The target is a DUF3102 domain-containing protein from Azospirillum, possibly a single domain of it: MAKRPPLKLFDADEIKRSIAPLAQRLPSNRASDHGDAQAPEPTTPDEYVETIDRLWEEAQKSFLAIGRYLDEAQKKLSAEQFAHVIERLRFGKVVRSQIMTAYRAVTAGLLPPGVEAAGYSVVYHAATLSDTERAQAVAEGVIRPDMRRTEIVAFKRRVRTNAAQREDDRRATLEAEKQRLLARVADIDRELSALA

The starting design is a 77-residue minibinder: SSSSSEEEDRAEIRALLEKATASLERLEKAYDRYAARIEASEAGGEYDEEDEEALDELGDEAFEADFLIIFMQSLLS

Computed backbone of the complex, before any changes:
Amino acid sequence: MAKRPPLKLFDADEIKRSIAPLAQRLPSNRASDHGDAQAPEPTTPDEYVETIDRLWEEAQKSFLAIGRYLDEAQKKLSAEQFAHVIERLRFGKVVRSQIMTAYRAVTAGLLPPGVEAAGYSVVYHAATLSDTERAQAVAEGVIRPDMRRTEIVAFKRRVRTNAAQREDDRRATLEAEKQRLLARVADIDRELSALA
Amino acid sequence: SSSSSEEEDRAEIRALLEKATASLERLEKAYDRYAARIEASEAGGEYDEEDEEALDELGDEAFEADFLIIFMQSLLS
Repeated sequence: MAKRPPLKLFDADEIKRSIAPLAQRLPSNRASDHGDAQAPEPTTPDEYVETIDRLWEEAQKSFLAIGRYLDEAQKKLSAEQFAHVIERLRFGKVVRSQIMTAYRAVTAGLLPPGVEAAGYSVVYHAATLSDTERAQAVAEGVIRPDMRRTEIVAFKRRVRTNAAQREDDRRATLEAEKQRLLARVADIDRELSALA
Repeated sequence: SSSSSEEEDRAEIRALLEKATASLERLEKAYDRYAARIEASEAGGEYDEEDEEALDELGDEAFEADFLIIFMQSLLS
């Protein structure tokens, strides 16, 4: 199968359209429970930016902490106990895997300091690069604290497509040389036979 | 009354939650298949750009699915 199949296995837009009227009719009065109760309410655009930025930074620390505890649980608990933990989490296998991969890359020192501010999903894409690819991404300025997911994904696509093409070209060259050598061996065999 | 209409709304949320959960399960299976293909491709040295794109799209869908499922569960609690 050379062509990528359509992959809309979860139609979020359809679900959102169905939820919207129901969410408006059902009680949803938890704004005060989710705000920063210890700070004065912002009133100016700059104050809103400052509050949102601070909460964003706190959220990034929380995702890394989630990754830490998942990694610790996997290492310290039995396989059966760890299975019990992950079965009871509110988020699924894919998100769990991405958070753990991002955490492990950060703690192993695979990425420049500060890149965790980009968010776990963006860090995940940087973490799935090879050592050579990451070094190139850093050198090109693709990996940095304000890196965006689309930049990492585009870099990965470009580098791996180019590498695959270079490998195919090299394989074709080696096969052609092999065929030339086999032909020459066949010629030599015929010449030897003719001397008999 | 409002309690009858609210129960109809909650029943619809439960149906959507069930649909979303089933879709997430299919998505997770697809994710595993593409991840395994990419791992095997790296061992053989051949890159398939479409498999990487598929994995990225499934990862985005999984995040949205987790968010929506959690949100719908909160509406029922």

The binder's two helices meet the target's N-terminal loop (Arg4 to Phe10), the largely hydrophobic face of the following helix, the stretch from Arg90 to Val95, and a basic patch including Arg149, Arg157 and Arg160. Every structure and binding effect here is computed, not measured. Each mutant changes the binder and is compared with the working design, the best so far.

## Positions 54 and 61

If we make Ala54Thr + Glu61Gln, do we lose affinity? No, we are predicted to gain it, and this becomes the working design. Where alanine only grazed the target, Thr54 hydrogen-bonds to its Arg4 and rests against its Leu7. Gln61 keeps glutamate's bonds to the target backbone at Leu9 and Phe10 and adds Leu7, plausibly because an amide donates hydrogen bonds as well as accepting them. Either change could be responsible.

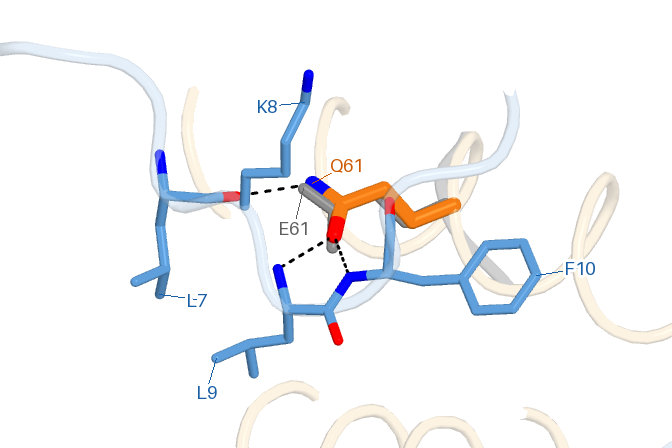
Glu61Gln beside target Leu7 to Phe10, with the old side chain gray, the new one orange and the target blue. Only one of the repeated predictions is pictured each time, with dashes for its possible hydrogen bonds; the text counts only contacts that most of the models share.

## Positions 20 and 27

Would Ala20Val + Leu27Ile disrupt binding to the target? No, predicted binding looks undisturbed, and the working design stays. Both positions still touch target Phe10, and Ile27 keeps target Leu9. Val20 reaches target Ile15 as the binder's Met72 loses it, so the packing seems merely redistributed.

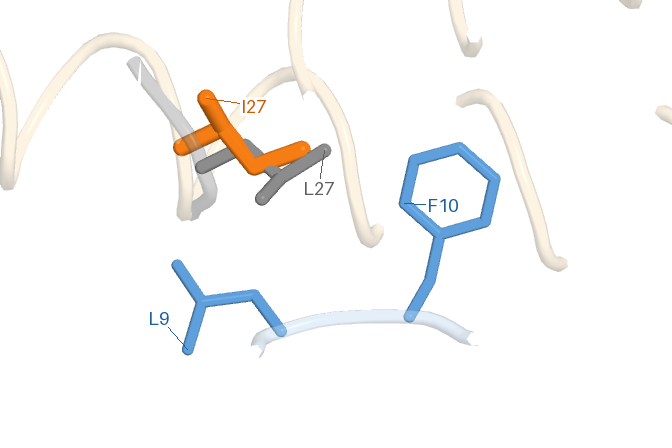
Leu27Ile with target Leu9 and Phe10.

## Position 28

Does the Glu28Arg variant enhance binding? No, it sharply reduces predicted binding and is dropped. Glu28, in the first helix, lies against target Lys93 and hydrogen-bonds to its backbone. The mutant cannot be placed reliably, so we can only infer that a long, positive side chain is unwelcome beside that lysine.

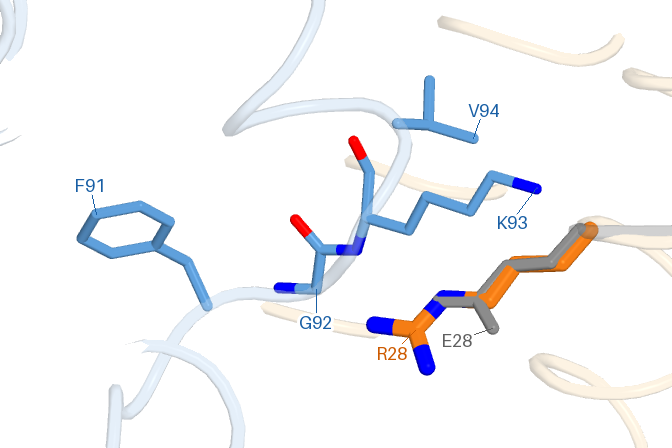
Glu28Arg, laid onto the earlier design's pose, near target Phe91 to Val94.

## Positions 42 and 57

If we make Glu42Gln + Glu57Ser, do we lose affinity? No, predicted affinity is kept, though nothing is carried forward. Position 42 gives up its salt bridge to target Arg160. Ser57 still touches target Pro6 but loses the bond to the Leu7 backbone. Apparently both interactions are dispensable.

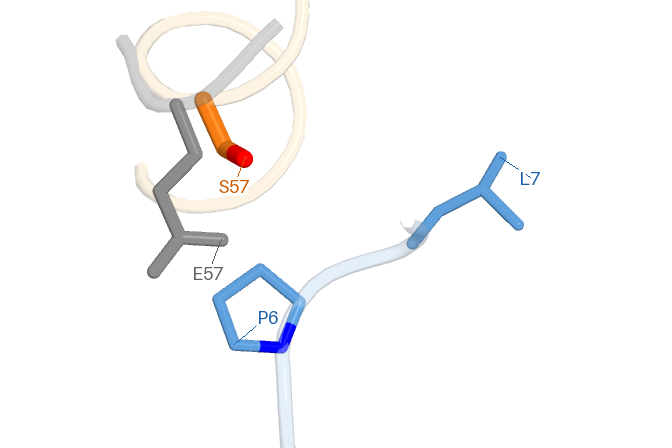
Glu57Ser with target Pro6 and Leu7.

## Position 48

Would Asp48Asn disrupt binding? No, modelled binding holds level, and we keep aspartate. Neutralizing this loop residue removes a salt bridge to target Arg4, while the binder's Glu49 gains one to target Arg157, perhaps in compensation.

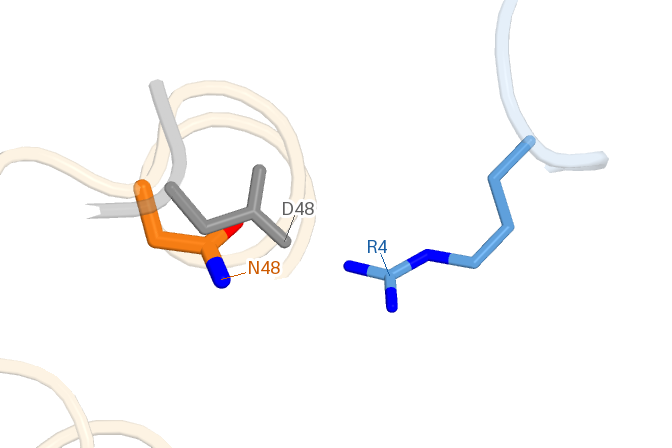
Asp48Asn with target Arg4.

## Positions 23 and 61

Does the Ser23Glu + Gln61Ile variant enhance binding? No, it reduces predicted binding and is set aside. Ile61 touches target Phe10, but its side chain cannot make glutamine's hydrogen bonds to the loop backbone. That loss is a likely cause, although Glu23 also puts a charge against Phe10, where serine sat.

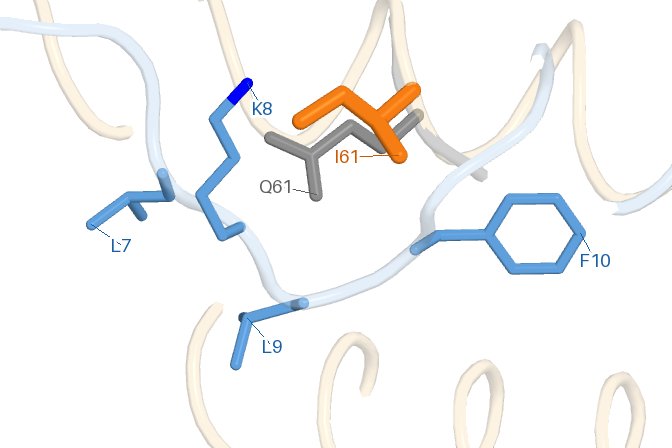
Gln61Ile with target Leu7 to Phe10.

## Positions 48, 63 and 67

If we make Asp48Ser + Phe63Tyr + Phe67Glu, do we lose affinity? Yes, predicted affinity falls, so the working design stands. Ser48 loses the bridge to target Arg4, but so did the harmless asparagine. Tyr63 keeps target Tyr120 and loses target Trp56, while neither residue at 67 makes lasting contact. The binder's Asp56 also loses its bonds to target His125 and Arg149. We cannot single out one change.

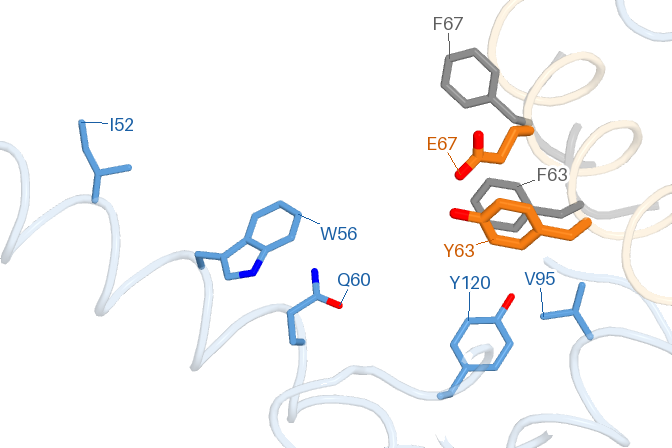
Phe63Tyr + Phe67Glu near target Trp56, Val95 and Tyr120.

## Positions 49 and 58

Would Glu49Tyr + Leu58Phe disrupt binding? No, computed binding is about the same, and neither change is adopted. Tyr49 trades a hydrogen bond to target Thr161 for packing against target Arg160. Phe58 retains target Leu9 but loses Leu7. The larger rings seem to fit without adding anything overall.

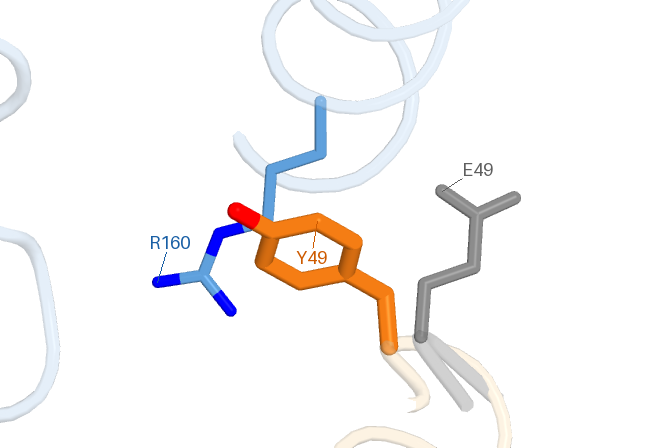
Glu49Tyr with target Arg160, the old binder laid onto the new pose.

## Position 31

Does the Tyr31Trp variant enhance binding? Yes, it enhances predicted binding and becomes the working design. Tyrosine touched target Val94 and hydrogen-bonded to target Tyr124. Tryptophan gives up that bond and lies against Val94, Ser97 and Tyr124. This lone change suggests that broad ring contact is worth more here than the hydroxyl.

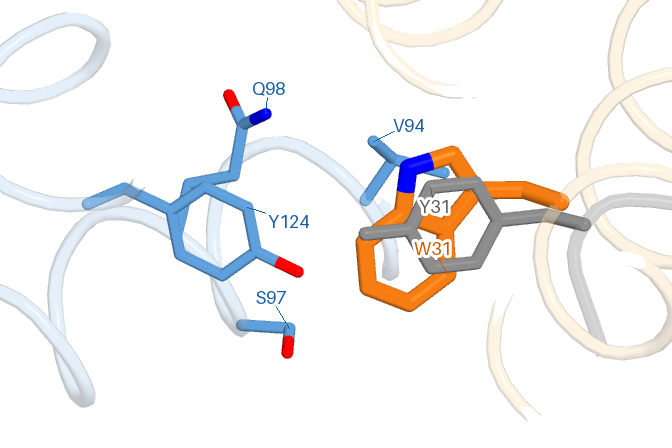
Tyr31Trp among target Val94, Ser97, Gln98 and Tyr124.

## Positions 23 and 24

If we make Ser23Ala + Leu24Arg, do we lose affinity? No, it is predicted to hold steady, and the working design remains. Ala23 touches target Phe10 as serine did, so the hydroxyl looks unnecessary. Leu24 had no lasting partner, and arginine only brushes target Arg90 to Gly92.

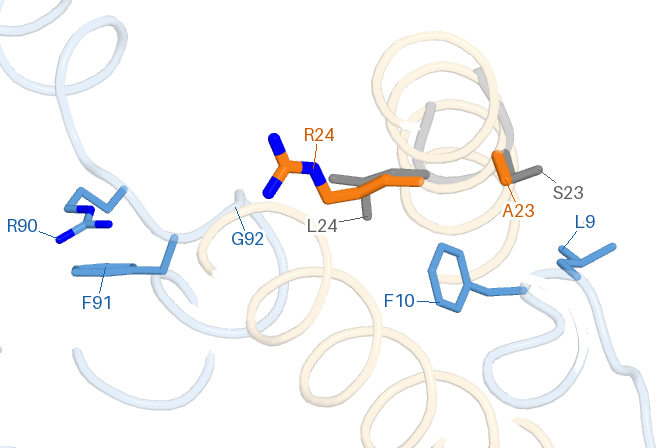
Ser23Ala + Leu24Arg with target Leu9, Phe10 and Arg90 to Gly92.

## Positions 28 and 64

Would Glu28Trp + Glu64Tyr disrupt binding? Yes, predicted binding is severely disrupted, and we discard the pair. The glutamates lay against target Lys93 and Ala12, respectively, and the mutant has no trustworthy modelled position. Bulk at 28 would fit the arginine result, but Tyr64 may contribute.

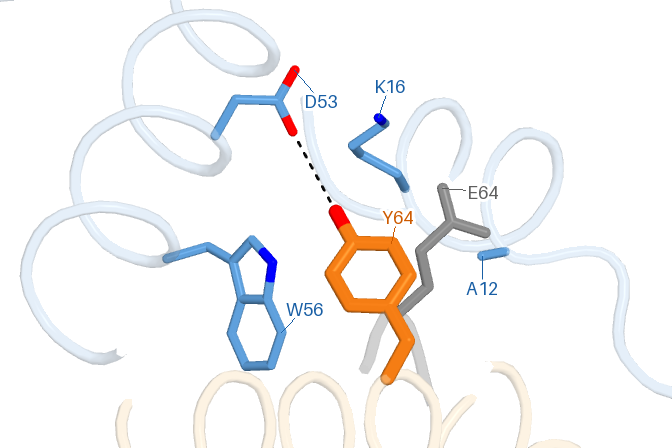
Glu64Tyr near target Ala12, Lys16, Asp53 and Trp56.

## Positions 23, 28 and 46

Does the Ser23Ala + Glu28Ser + Glu46Lys variant enhance binding? No, predicted binding weakens, and the mutant is dropped. Ser28 loses the backbone bond to target Lys93 and scarcely reaches it. Ala23 still meets target Phe10, and position 46 has no lasting contact either way. Serine is a suspect, but it is not tested alone.

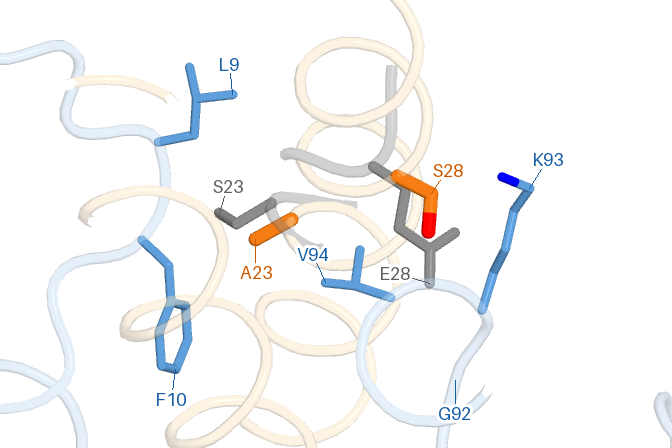
Glu28Ser + Ser23Ala with target Leu9, Phe10 and Gly92 to Val94.

## Positions 24, 62 and 74

If we make Leu24Arg + Ala62Ser + Ser74Asp, do we lose affinity? No, the model predicts a gain, and all three enter the working design. Asp74 forms a salt bridge with target Arg90 where serine had no partner, and the binder's Ile70 backbone now bonds to that arginine too. Arg24 settles against target Gly92, and Ser62 keeps alanine's contact with target Val94. Charge pairing is an appealing explanation, but the changes share the credit.

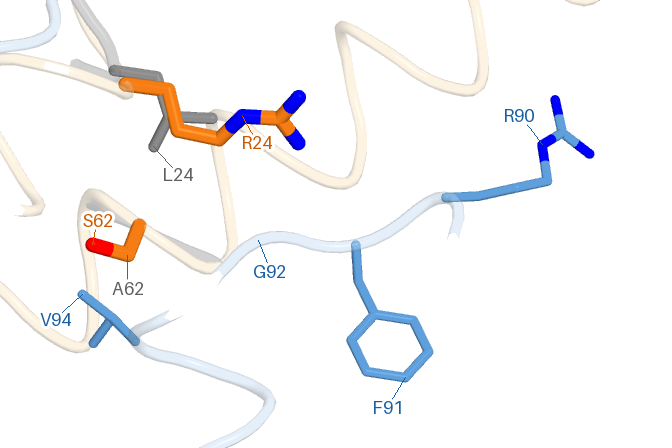
Ala62Ser + Leu24Arg with target Arg90 to Gly92 and Val94.

## Positions 28 and 77

Would Glu28Ser + Ser77Ala disrupt binding? No, predicted binding is essentially unchanged, and we keep the working design. Ser28 again loses the bond to target Lys93, and Ala77 loses one to target Arg30. Glutamate at 28 is therefore not essential in this background, and the contacts do not explain why the earlier serine mutant suffered.

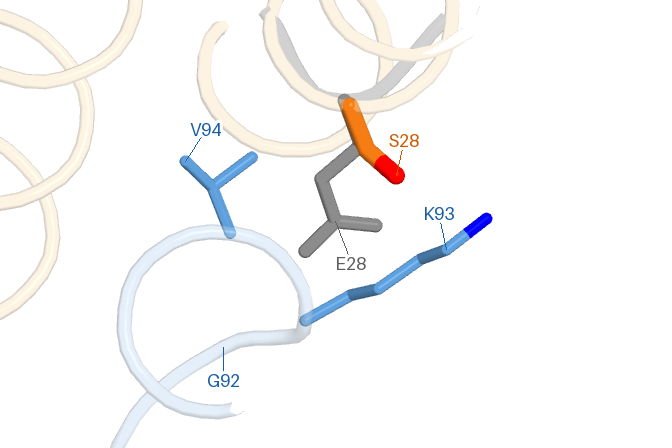
Glu28Ser with target Gly92 to Val94.

## Position 66

Does the Asp66Met variant enhance binding? No, it lowers predicted binding, so aspartate stays. Methionine keeps contact with target Phe91 and adds Val95, but forfeits the hydrogen bond to the target's Gly92 backbone. Extra hydrophobic contact apparently cannot repay that loss.

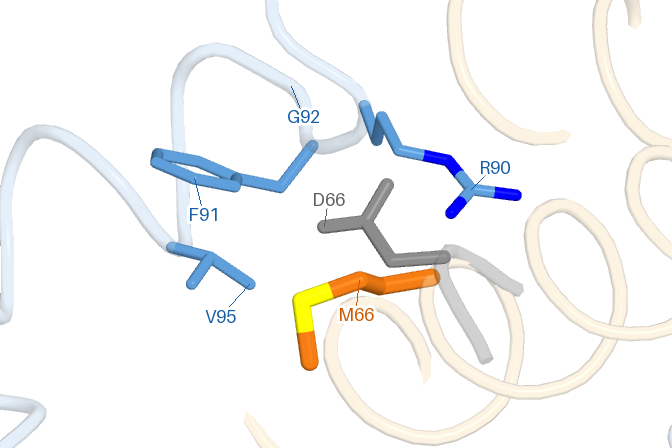
Asp66Met with target Arg90 to Gly92 and Val95.

## Positions 13, 46 and 77

If we make Ile13Val + Glu46Lys + Ser77Ala, do we lose affinity? No, computed affinity is maintained, but nothing is adopted. Val13 keeps target Leu22 and also meets Ile19, so a smaller hydrophobic residue seems sufficient. Position 46 still has no partner, and Ala77 again loses target Arg30.

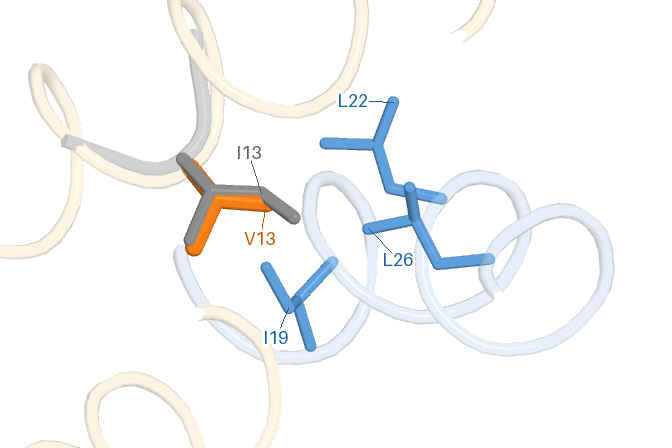
Ile13Val, from the mutant with Glu46Lys + Ser77Ala, near target Ile19, Leu22 and Leu26.

## Positions 13, 33 and 57

Would Ile13Val + Arg33Glu + Glu57Ser disrupt binding? No, it looks undisturbed in the prediction, and the working design stays. Val13 again touches target Ile19 and Leu22, while position 33 has no steady partner with either charge. Ser57 loses target Pro6 and the Leu7 backbone bond at no evident cost.

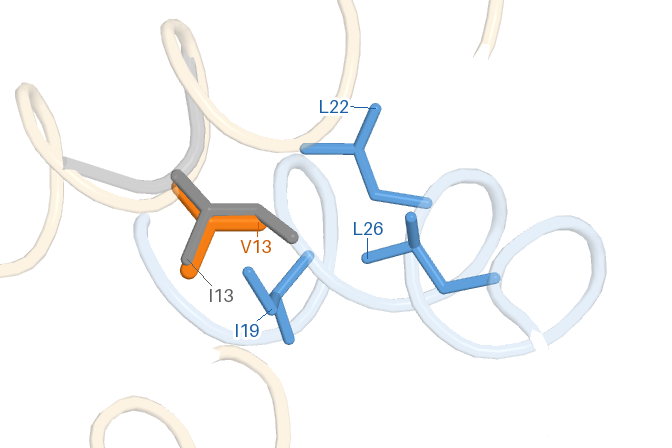
Ile13Val, from the mutant with Arg33Glu + Glu57Ser, near target Ile19, Leu22 and Leu26.

## What this target wants

The best design carries Leu24Arg + Tyr31Trp + Ala54Thr + Glu61Gln + Ala62Ser + Ser74Asp and is predicted to bind far better than the start: SSSSSEEEDRAEIRALLEKATASRERLEKAWDRYAARIEASEAGGEYDEEDEETLDELGDQSFEADFLIIFMQDLLS

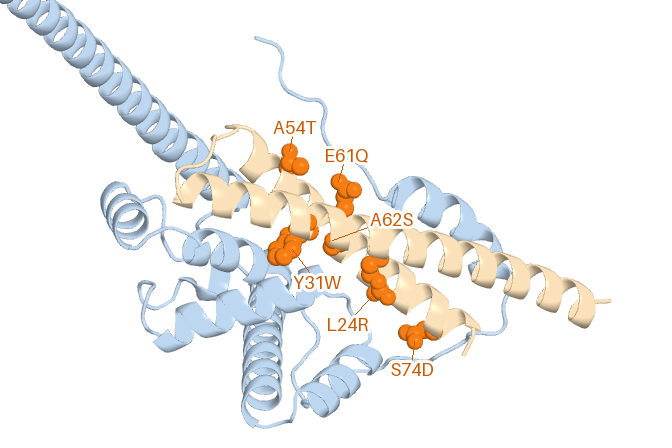
The final complex, target pale blue and binder pale orange, with side chains that differ from the start as orange spheres.

The predictions favor polar side chains that hydrogen-bond to the backbone of the target's loops, notably the binder's Gln61 and Asp66, and a broad aromatic ring at 31 against target Val94 and Tyr124. Thr54 beside target Arg4 and Asp74 opposite target Arg90 belong to favored combinations, though neither is tested alone.

On the target's hydrophobic helix, the binder's Leu68, Phe71 and Met72 provide packing that is never varied. Acidic residues face the basic patch, yet individual charges at 42, 48, 49 and 57 appear expendable, and positions 13, 20 and 27 accept modest hydrophobic swaps.

The predictions argue against hydrophobic replacements at 66 and probably 61, against changing Phe63 and Phe67 together as tried here, and most strongly against arginine, and possibly any bulky residue, at 28 beside target Lys93.